The target is chorismate mutase from Actinomycetospora.

Target sequence: MSDELEVLRAELDGIDEALYALVRDRMRCIERVGAVKARAGTPVFQPGRAAEVERQAAARAREHGLDEGFLVRLADLLMAEAIRVEEAIVARGTGQAGVSNDGPANSPPT

Starting nanobody, numbered sequentially along the chain: QVQLVETGGGLVQPGGSLRLSCTASGYNFSKYTMNWVRQAPGKGLEWLSGIHSSNGAAYYVDSVKGRFTISRDNAKNTLYLQMNSLQPDDTAVYFCARLLGEIDGKLIPEYWGQGTQVTVSS

In silico complex, binder last:
């Protein structure tokens, strides 16, 4: 019994590591979305898109036999973190347009 | 049948405050983001604010940030909008809404109420 639990816990640890890596990858994509929104002047929070994301999470929950409320809450949590990061990127883009100057000498490429 | 009923509108002087309420029935209120939108005379719908169901994260259009506060009580199936520092430009019919999505950048409401009138005038 305890050996069986240890095996299952190790399996969950592996699943969780894959999950966290996907969250990292998602956040990397979100940074690119934020840059696009900064250039286009698009609002970070888009209520129509948010409604679509929630609907999709509910549909995926039904498809996979998951609790609908749980997967919608997961989607909302991911959206909230994405919005926080996108807002920071958009604020830097608009705020940095007038301050990115290293003086009369050229700036190094980044 | 889904019903959304807005209350709490009225006449208020500039700089005044109002608190709007929206009671929902006929669906699981606690699962979904809820929104406030408004329609000023002769104008289209304007999205004002939204609040997630589970974590309370709230979002606002720039023109109301710092003046309006959205909140919800899932146990009562009720959505709120506290409106402070009201100005004549805030005069509108206010609706709570569950959104379906958007087409060509225009919001598509799924459910919305009959609205409550807010008038800001001297």
């Amino acid at each position: 019994m305890s050996d069986e639990l240890e095996v299952l816990r190790a399996e969950l640890d592996g699943i969780d590591e894959a999950l966290y890596a996907l969250v990292r990858d998602r956040m990397r994509c979100i940074e690119r979305v934020g840059a696009v929104k900064a250039r286009a002047g698009t609002p970070v929070f888009q209520p129509g898109r948010a409604a679509e994301v929630e609907r999709q999470a509910a549909a995926r929950a039904r498809e996979h036999g998951l609790d609908e409320g749980f997967l919608v809450r997961l989607a909302d949590l991911l959206m909230a973190e994405a919005i926080r990061v996108e807002e920071a990127i958009v604020a830097r883009g608009t705020g940095q347009a007038g301050v990115s100057n290293d003086g009369p000498a050229n700036s190094p490429p980044t | 049948q889904v019903q959304l009923v807005e209350t709490g509108g009225g006449l208020v002087q500039p700089g005044g405050s109002l608190r709007l309420s929206c009671t929902a029935s006929g669906y699981n209120f606690s699962k979904y983001t809820m929104n406030w939108v408004r329609q000023a005379p002769g104008k289209g719908l304007e999205w004002l604010s939204g609040i997630h169901s589970s974590n309370g994260a709230a979002y606002y259009v720039d023109s109301v940030k710092g003046r309006f506060t959205i909140s919800r009580d899932n146990a009562k199936n009720t959505l709120y909008l506290q409106m402070n520092s009201l100005q004549p430009d805030d005069t509108a019919v206010y609706f709570c809404a569950r959104l379906l999505g958007e087409i060509d950048g225009k919001l598509i409401p799924e459910y919305w109420g009959q609205g409550t009138q807010v008038t800001v005038s001297s």

Every structure and outcome here is a prediction, with no measured affinity behind it.

## Trial 1: Y32F/L100F/G101R

Q: How does the starting nanobody respond to Y32F/L100F/G101R, in its CDR1 and CDR3 loops?

A: It is predicted to bind far worse, so the start remains the incumbent, the best design so far. Originally, Tyr32 hydrogen-bonds to target Glu68, Leu100 holds target Arg55, and Gly101 grazes target Gly48, Ala51 and Glu52. Arginine may be too bulky there, but the variant cannot be placed reliably and no single mutation can be blamed.

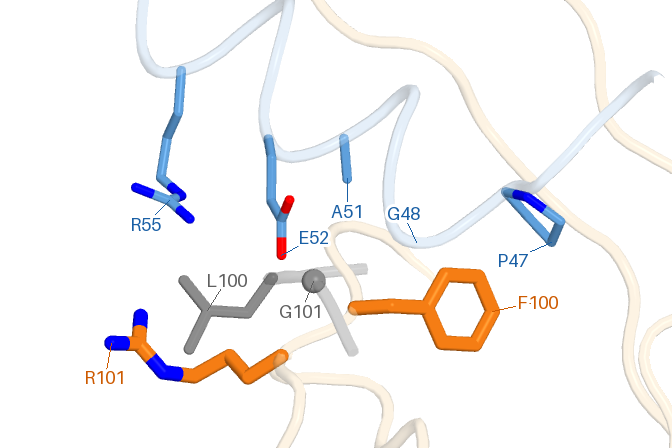
L100F/G101R laid onto the earlier pose near target Gly48, Ala51, Glu52 and Arg55, with old side chains gray, new ones orange and target residues blue. Here and below, any dashes link polar atoms that lie close in one sampled model; the text follows the consensus of the predictions, so the two can differ.

## Trial 2: Y59F

Q: What happens when Y59F removes a hydroxyl from CDR2?

A: Predicted binding is about the same, and the incumbent stays. Both rings rest against target Phe45 and Ile83, suggesting that this nonpolar patch has little use for the hydroxyl. Binder Ser54 loses contact with target Arg73 at no evident cost.

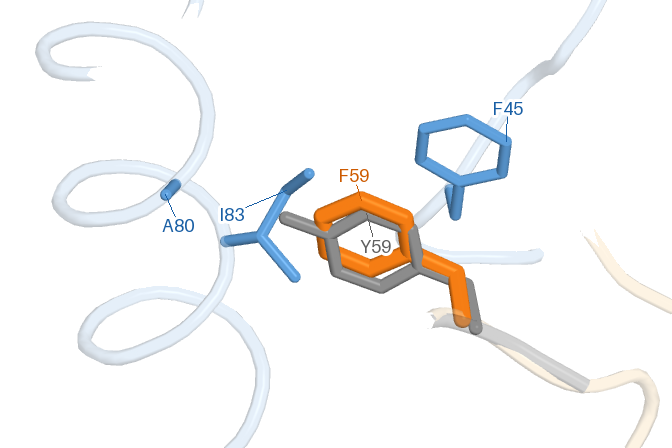
Y59F beside target Phe45, Ala80 and Ile83.

## Trial 3: L100Y

Q: L100Y puts an aromatic ring in CDR3. How does it fare?

A: It is predicted to stabilize the complex and is carried forward. Like leucine, Tyr100 lies against target Arg55 and hydrogen-bonds to it through the backbone. A broad ring may be a better partner for arginine's flat, charged end. Binder Tyr32 also gains contact with target Val72.

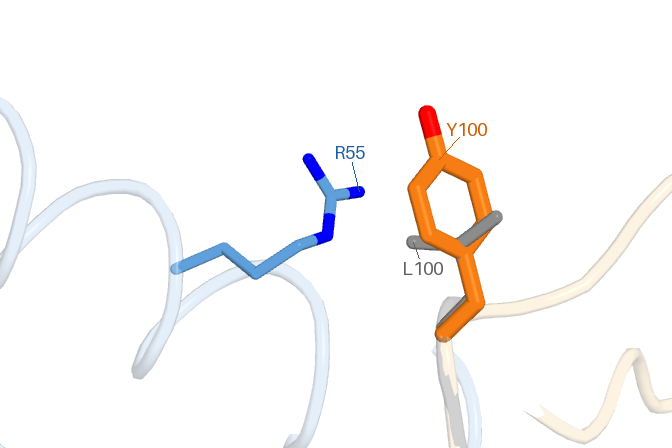
L100Y beside target Arg55.

## Trial 4: Y32K

Q: What does a positive charge in CDR1, from Y32K, do?

A: The variant scores below the incumbent. Tyr32 sits against target Glu54 and Val72 and hydrogen-bonds to target Glu68, whereas lysine only brushes the first two and loses the bond. Even among acidic neighbors, charge apparently cannot replace the ring's fit.

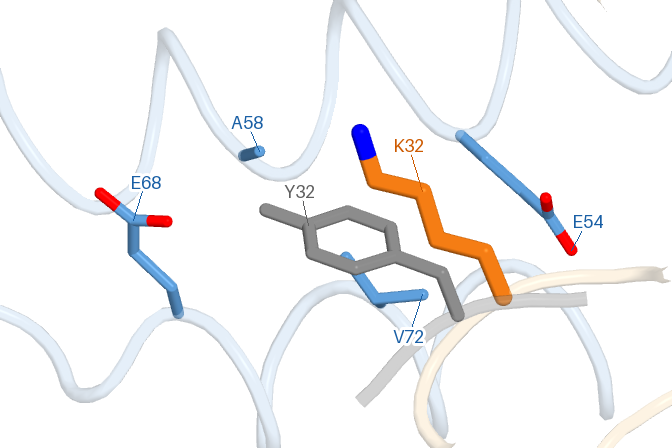
Y32K among target Glu54, Ala58, Glu68 and Val72.

## Trial 5: E102I

Q: E102I swaps a CDR3 acid for a branched hydrocarbon. What follows?

A: Binding is predicted to be weaker, so Glu102 stays. The glutamate lightly touches target Gly48 and Glu52. Isoleucine presses more closely on Gly48, but the binder shifts on the target, which may cost more than the local contact gains.

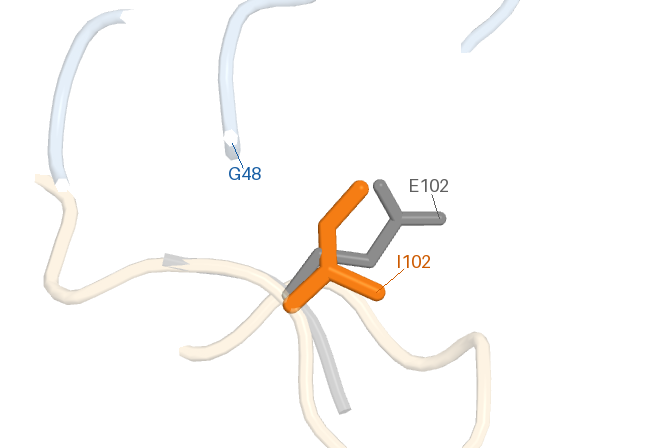
E102I near target Gly48, with the old binder laid onto the new pose.

## Trial 6: S53G/N55T

Q: How does the CDR2 pair S53G/N55T compare with the incumbent?

A: It is predicted to bind better, and both mutations are kept. Asn55 only skims target Asp76, Leu77 and Ala80, while Thr55 settles against Asp76. Position 53 stays at the fringe of that aspartate, and binder His52 gains contact with target Ala80. The loop may sit more snugly on the helix, though neither mutation can be credited alone.

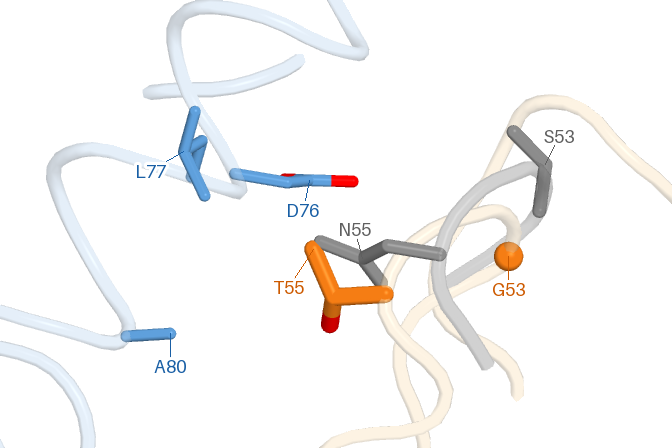
S53G/N55T beside target Asp76, Leu77 and Ala80.

## Trial 7: Y100L

Q: With CDR2 altered, what comes of restoring the CDR3 leucine through Y100L?

A: The reversal is predicted to destabilize the complex and is dropped. Leucine still leans on target Arg55, but the backbone hydrogen bond made by Tyr100 disappears. Leucine makes that bond in the starting design, so tyrosine may steady it without being strictly required.

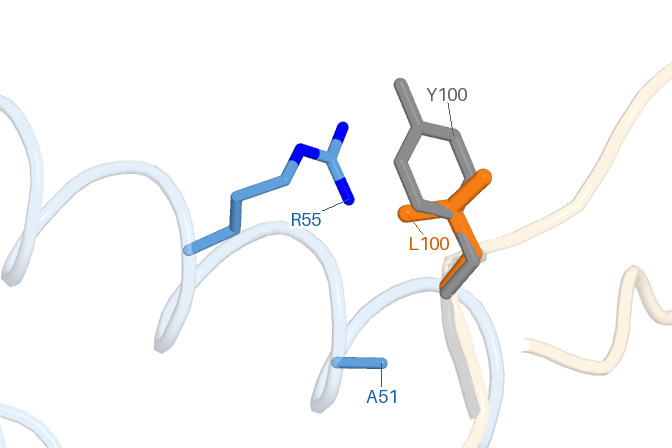
Y100L next to target Ala51 and Arg55.

## Trial 8: Y100A

Q: What if Y100A trims the same side chain to a methyl group?

A: By the model, this variant is less likely to bind. Tyrosine's packing and backbone bond with target Arg55 give way to faint contacts with target Ala51, Glu52 and Arg55. Binder Glu110 forms a salt bridge to that arginine, apparently too little compensation, and Tyr100 stays.

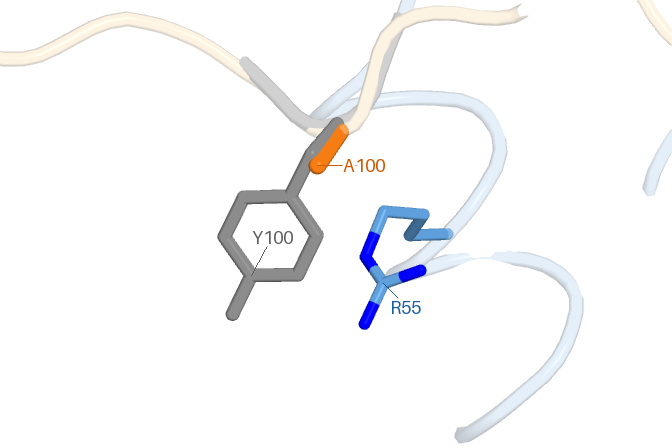
Y100A next to target Arg55.

## Trial 9: Y32V/G53Q

Q: Y32V/G53Q shrinks a CDR1 residue and enlarges one in CDR2. What is the result?

A: The pair scores far below the incumbent. Valine keeps none of Tyr32's contacts with target Glu54, Glu68 and Val72. Gln53 merely grazes target Asp76, as glycine does, along with Arg73. Binder Lys31 and His52 also come away from target Gly69 and Ala80, respectively. Losing the ring plausibly contributes, but the two effects are not separated.

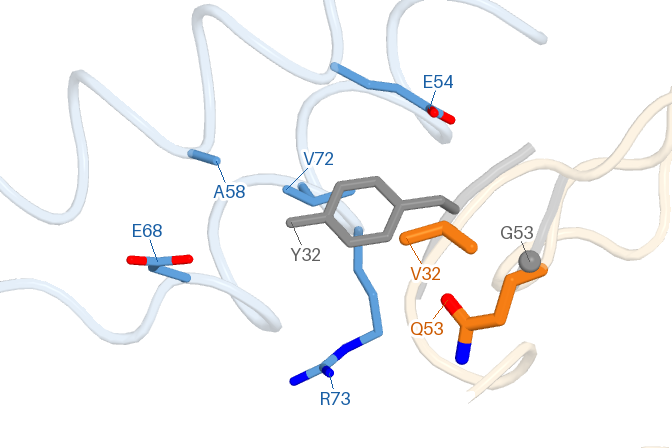
Y32V/G53Q with target Glu54, Glu68, Val72 and Arg73.

## Trial 10: Y59L

Q: How does CDR2 take an aliphatic side chain in place of a ring, as in Y59L?

A: Predicted binding is much weaker, and the mutation is rejected. Tyr59 meets target Phe45, Ile83 and, in this model, Pro108. The leucine variant has no dependable bound arrangement to inspect, but hydrophobicity alone seems insufficient here.

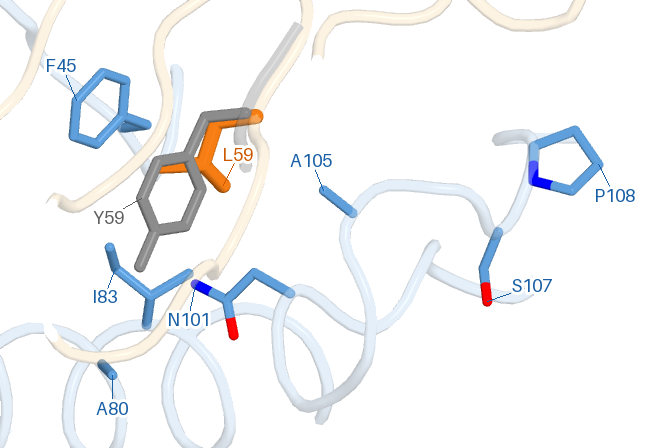
Y59L with target Phe45, Ala80, Ile83 and Pro108.

## Trial 11: T33K/L99F/L107I

Q: Where does T33K/L99F/L107I, spanning CDR1 and CDR3, rank?

A: It scores far below the incumbent. Before the change, Thr33 hydrogen-bonds to target Glu54 through both backbone and side chain, while Leu99 and Leu107 rest on target Pro47. Afterward, the model cannot position the binder with confidence. The new shapes may disrupt a close fit, though which mutation matters is unknown.

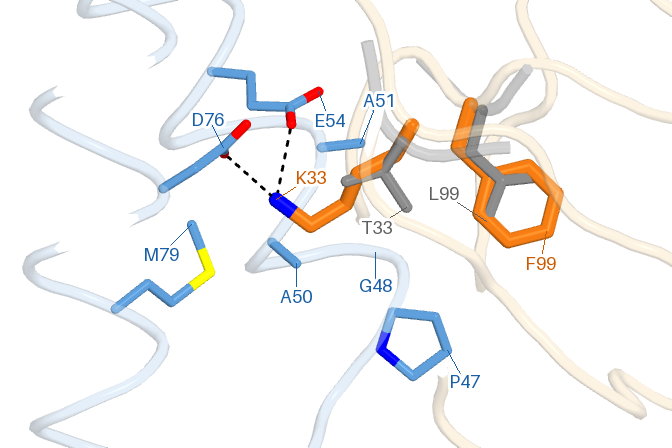
T33K/L99F near target Pro47, Ala50, Glu54 and Met79.

## Trial 12: K31E

Q: K31E reverses a charge in CDR1. What is the effect?

A: The variant is predicted to bind more tightly and becomes the incumbent. Both lysine and glutamate lie against target Gly69, and Glu31 comes close to target Glu68, which should repel it. These contacts do not explain the gain.

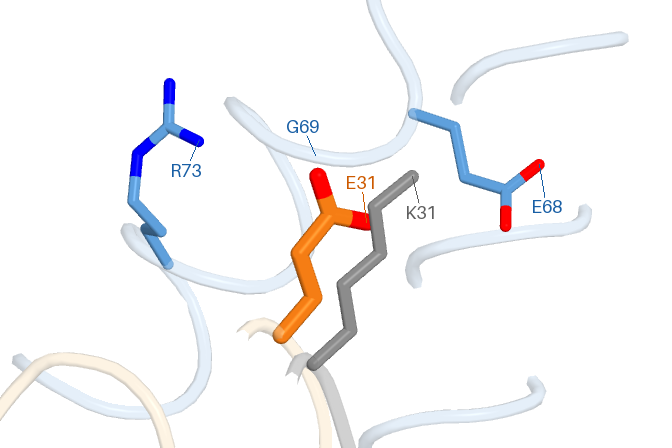
K31E beside target Glu68, Gly69 and Arg73.

## Trial 13: H52F/Y100L

Q: What is the net effect of H52F/Y100L, in CDR2 and CDR3?

A: The pair is predicted to bind worse and is set aside. Phe52 keeps histidine's contacts with target Asp76, Met79 and Ala80 and adds Phe45. However, Leu100 loses the backbone bond to target Arg55, and binder Thr55 leaves target Asp76. Since Y100L is unfavorable alone in trial 7, Phe52 need not be at fault.

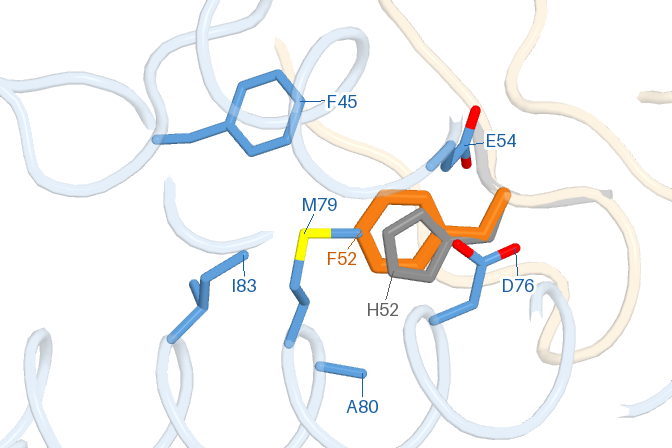
H52F among target Phe45, Asp76, Met79 and Ala80.

## Trial 14: Y59L

Q: How does Y59L fare now that the binder carries Glu31?

A: Again it is predicted to destabilize the complex greatly, so Tyr59 stays. This time leucine is seen against target Phe45 and Ile83, just as tyrosine is, while binder His52 loses target Met79. That modest change hardly accounts for so large a drop.

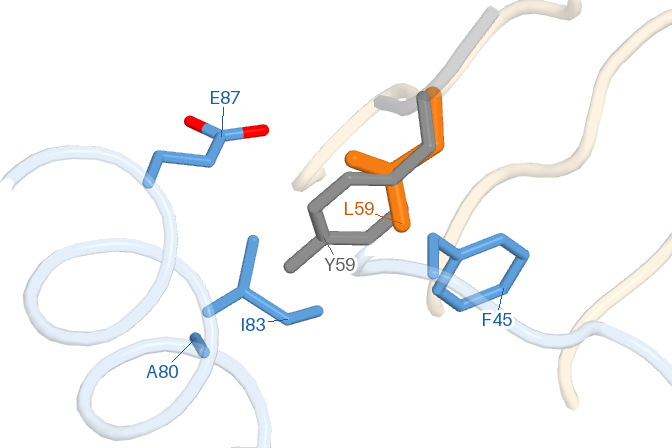
Y59L beside target Phe45, Ala80, Ile83 and Glu87.

## Trial 15: Y32N/T55S

Q: Y32N/T55S puts smaller polar residues in CDR1 and CDR2. What happens?

A: The model finds binding far less likely, and neither is kept. Tyr32 engages target Glu54, Glu68 and Val72, and Thr55 engages target Asp76 and Leu77, but their replacements make no lasting contact. Binder His52 also loses target Met79 and Ala80, and Tyr100 loses its backbone bond to target Arg55, suggesting a loosening across all three loops.

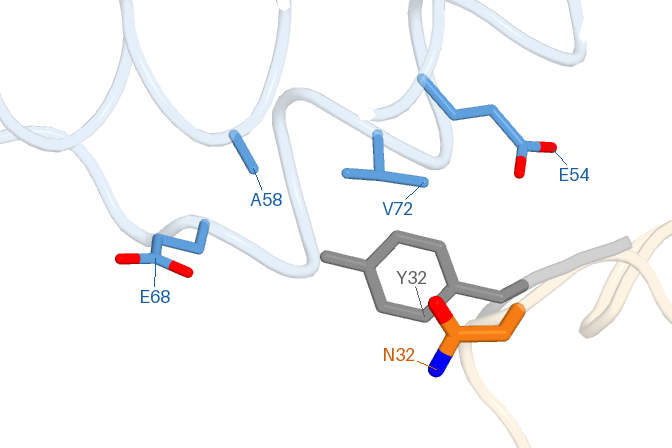
Y32N with target Glu54, Ala58, Glu68 and Val72.

## Trial 16: A58S/Y100N

Q: How does A58S/Y100N, in CDR2 and CDR3, compare?

A: It scores below the incumbent. Binder position 58 has no consistent contact with the target as either residue. Asn100 keeps the backbone bond to target Arg55 and trades tyrosine's packing for another hydrogen bond. Covering the arginine may be worth more than that bond, although A58S could also contribute.

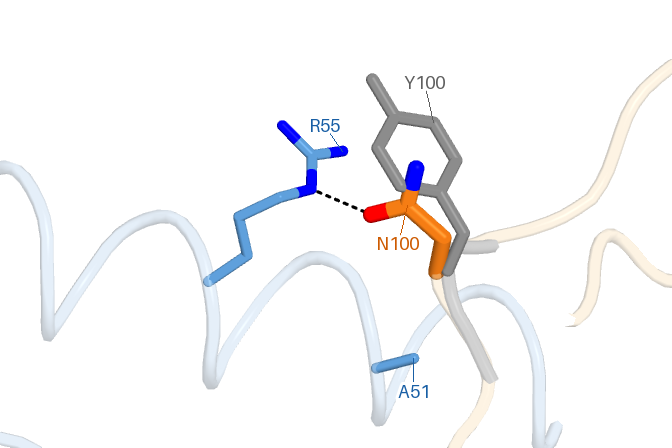
Y100N beside target Ala51 and Arg55.

## Trial 17: G53I/S54L

Q: What does adding hydrophobic bulk to CDR2 with G53I/S54L do?

A: The variant is predicted to bind far more weakly and is discarded. Ile53 presses on target Asp76, which glycine only skims, and Leu54 exchanges serine's contact with target Arg73 for Asp76 and Leu77. Meanwhile, binder His52 loses target Met79 and Thr55 loses target Asp76. The larger residues may displace their neighbors and shield an acid from water without pairing its charge.

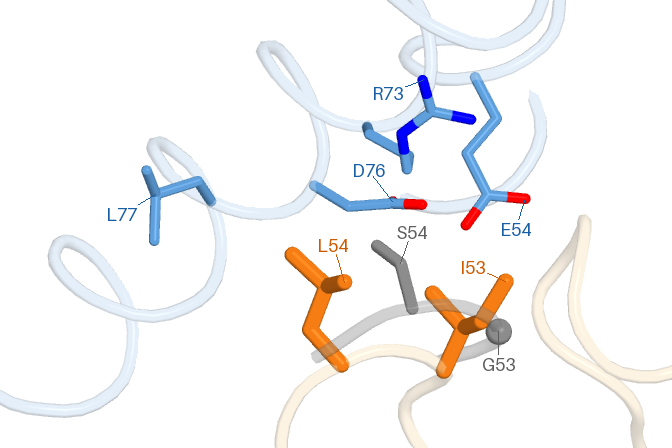
G53I/S54L near target Arg73, Asp76 and Leu77.

## Trial 18: E31D/T33I/H52F

Q: What comes of E31D/T33I/H52F, across CDR1 and CDR2?

A: The combination is predicted to stabilize the complex and becomes the incumbent. Asp31 forms a salt bridge with target Arg73, whereas Glu31 sits on target Gly69 near the like-charged Glu68. Ile33 gives up threonine's side-chain hydrogen bond to target Glu54, keeps the backbone one, and lies against target Ala50 and Glu54.

Phe52 retains histidine's contacts with target Asp76 and Met79 and exchanges Ala80 for Phe45 and Ile83, while binder Thr55 loses Asp76. Better charge pairing and fuller nonpolar contact are both plausible causes, but no mutation is tested alone.

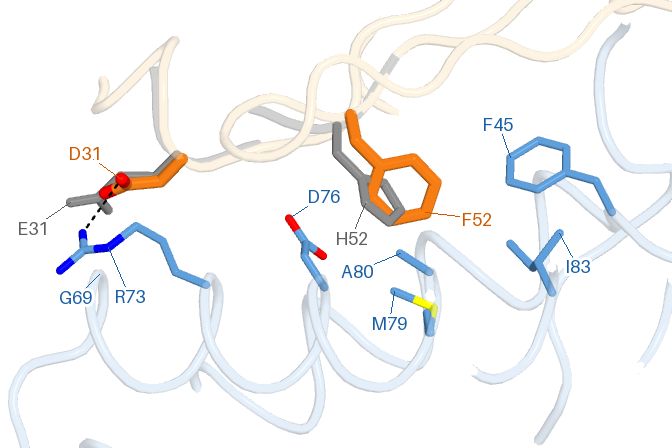
E31D/H52F with target Phe45, Gly69, Arg73, Asp76, Met79 and Ile83.

## Trial 19: Y59N

Q: Y59N replaces a CDR2 ring with a small amide. How does it fare?

A: It scores about level with the incumbent, which is retained. Asn59 keeps tyrosine's contact with target Phe45 but not Ile83. Elsewhere, binder Thr55 gains target Leu77, and Tyr32 loses its hydrogen bond to target Glu68. A ring is evidently dispensable in this background, and the contacts leave unexplained why leucine does so much worse in earlier ones.

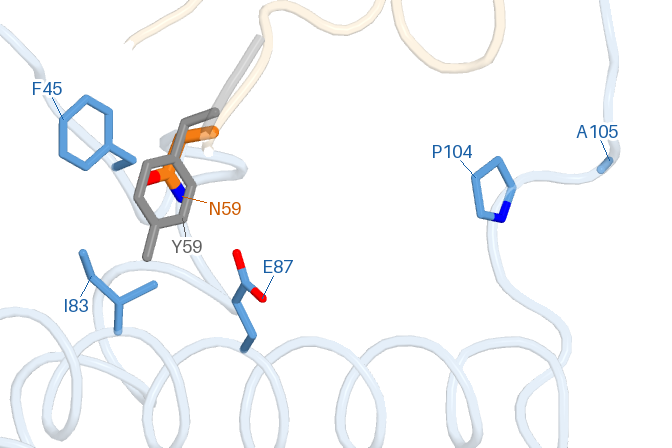
Y59N beside target Phe45, Ile83 and Glu87.

## What this target wants

The best design comes from trial 18. It differs from the start by K31D/T33I/H52F/S53G/N55T/L100Y and is predicted to bind far better, with a confidently modelled interface.

Final sequence: QVQLVETGGGLVQPGGSLRLSCTASGYNFSDYIMNWVRQAPGKGLEWLSGIFGSTGAAYYVDSVKGRFTISRDNAKNTLYLQMNSLQPDDTAVYFCARLYGEIDGKLIPEYWGQGTQVTVSS

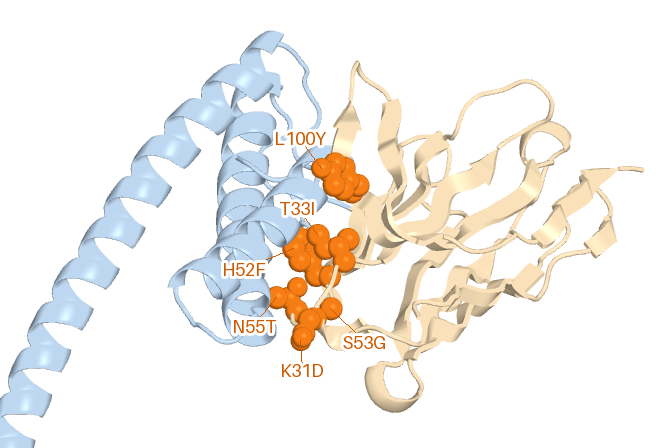
The final complex, with the target pale blue, the binder pale orange and side chains that differ from the start as orange spheres.

The predictions favor tyrosines at binder positions 32 and 100. Tyr32 spans target Glu54, Glu68 and Val72, while Tyr100 covers target Arg55 and bonds to it through the backbone. Nonpolar binder residues carry much of the rest: framework Trp47 on target Phe45 and Pro47, Leu99 and Leu107 on the same proline, and Tyr59 on target Phe45 and Ile83.

They also prefer an acid to lysine at binder position 31. Asp31, facing target Arg73, is favored as a set with the hydrophobic Ile33 and Phe52. Along the target helix bearing Asp76, the preferred binder residues are compact: Gly53, Ser54 and Thr55.

By the model, the binder changes to avoid are nonaromatic residues at 32 or 100, paired hydrophobic bulk at 53 and 54, isoleucine in place of Glu102, and leucine at 59, although phenylalanine and asparagine are each tolerated there. An added contact is no guarantee of better predicted binding, especially when established contacts are lost along with it.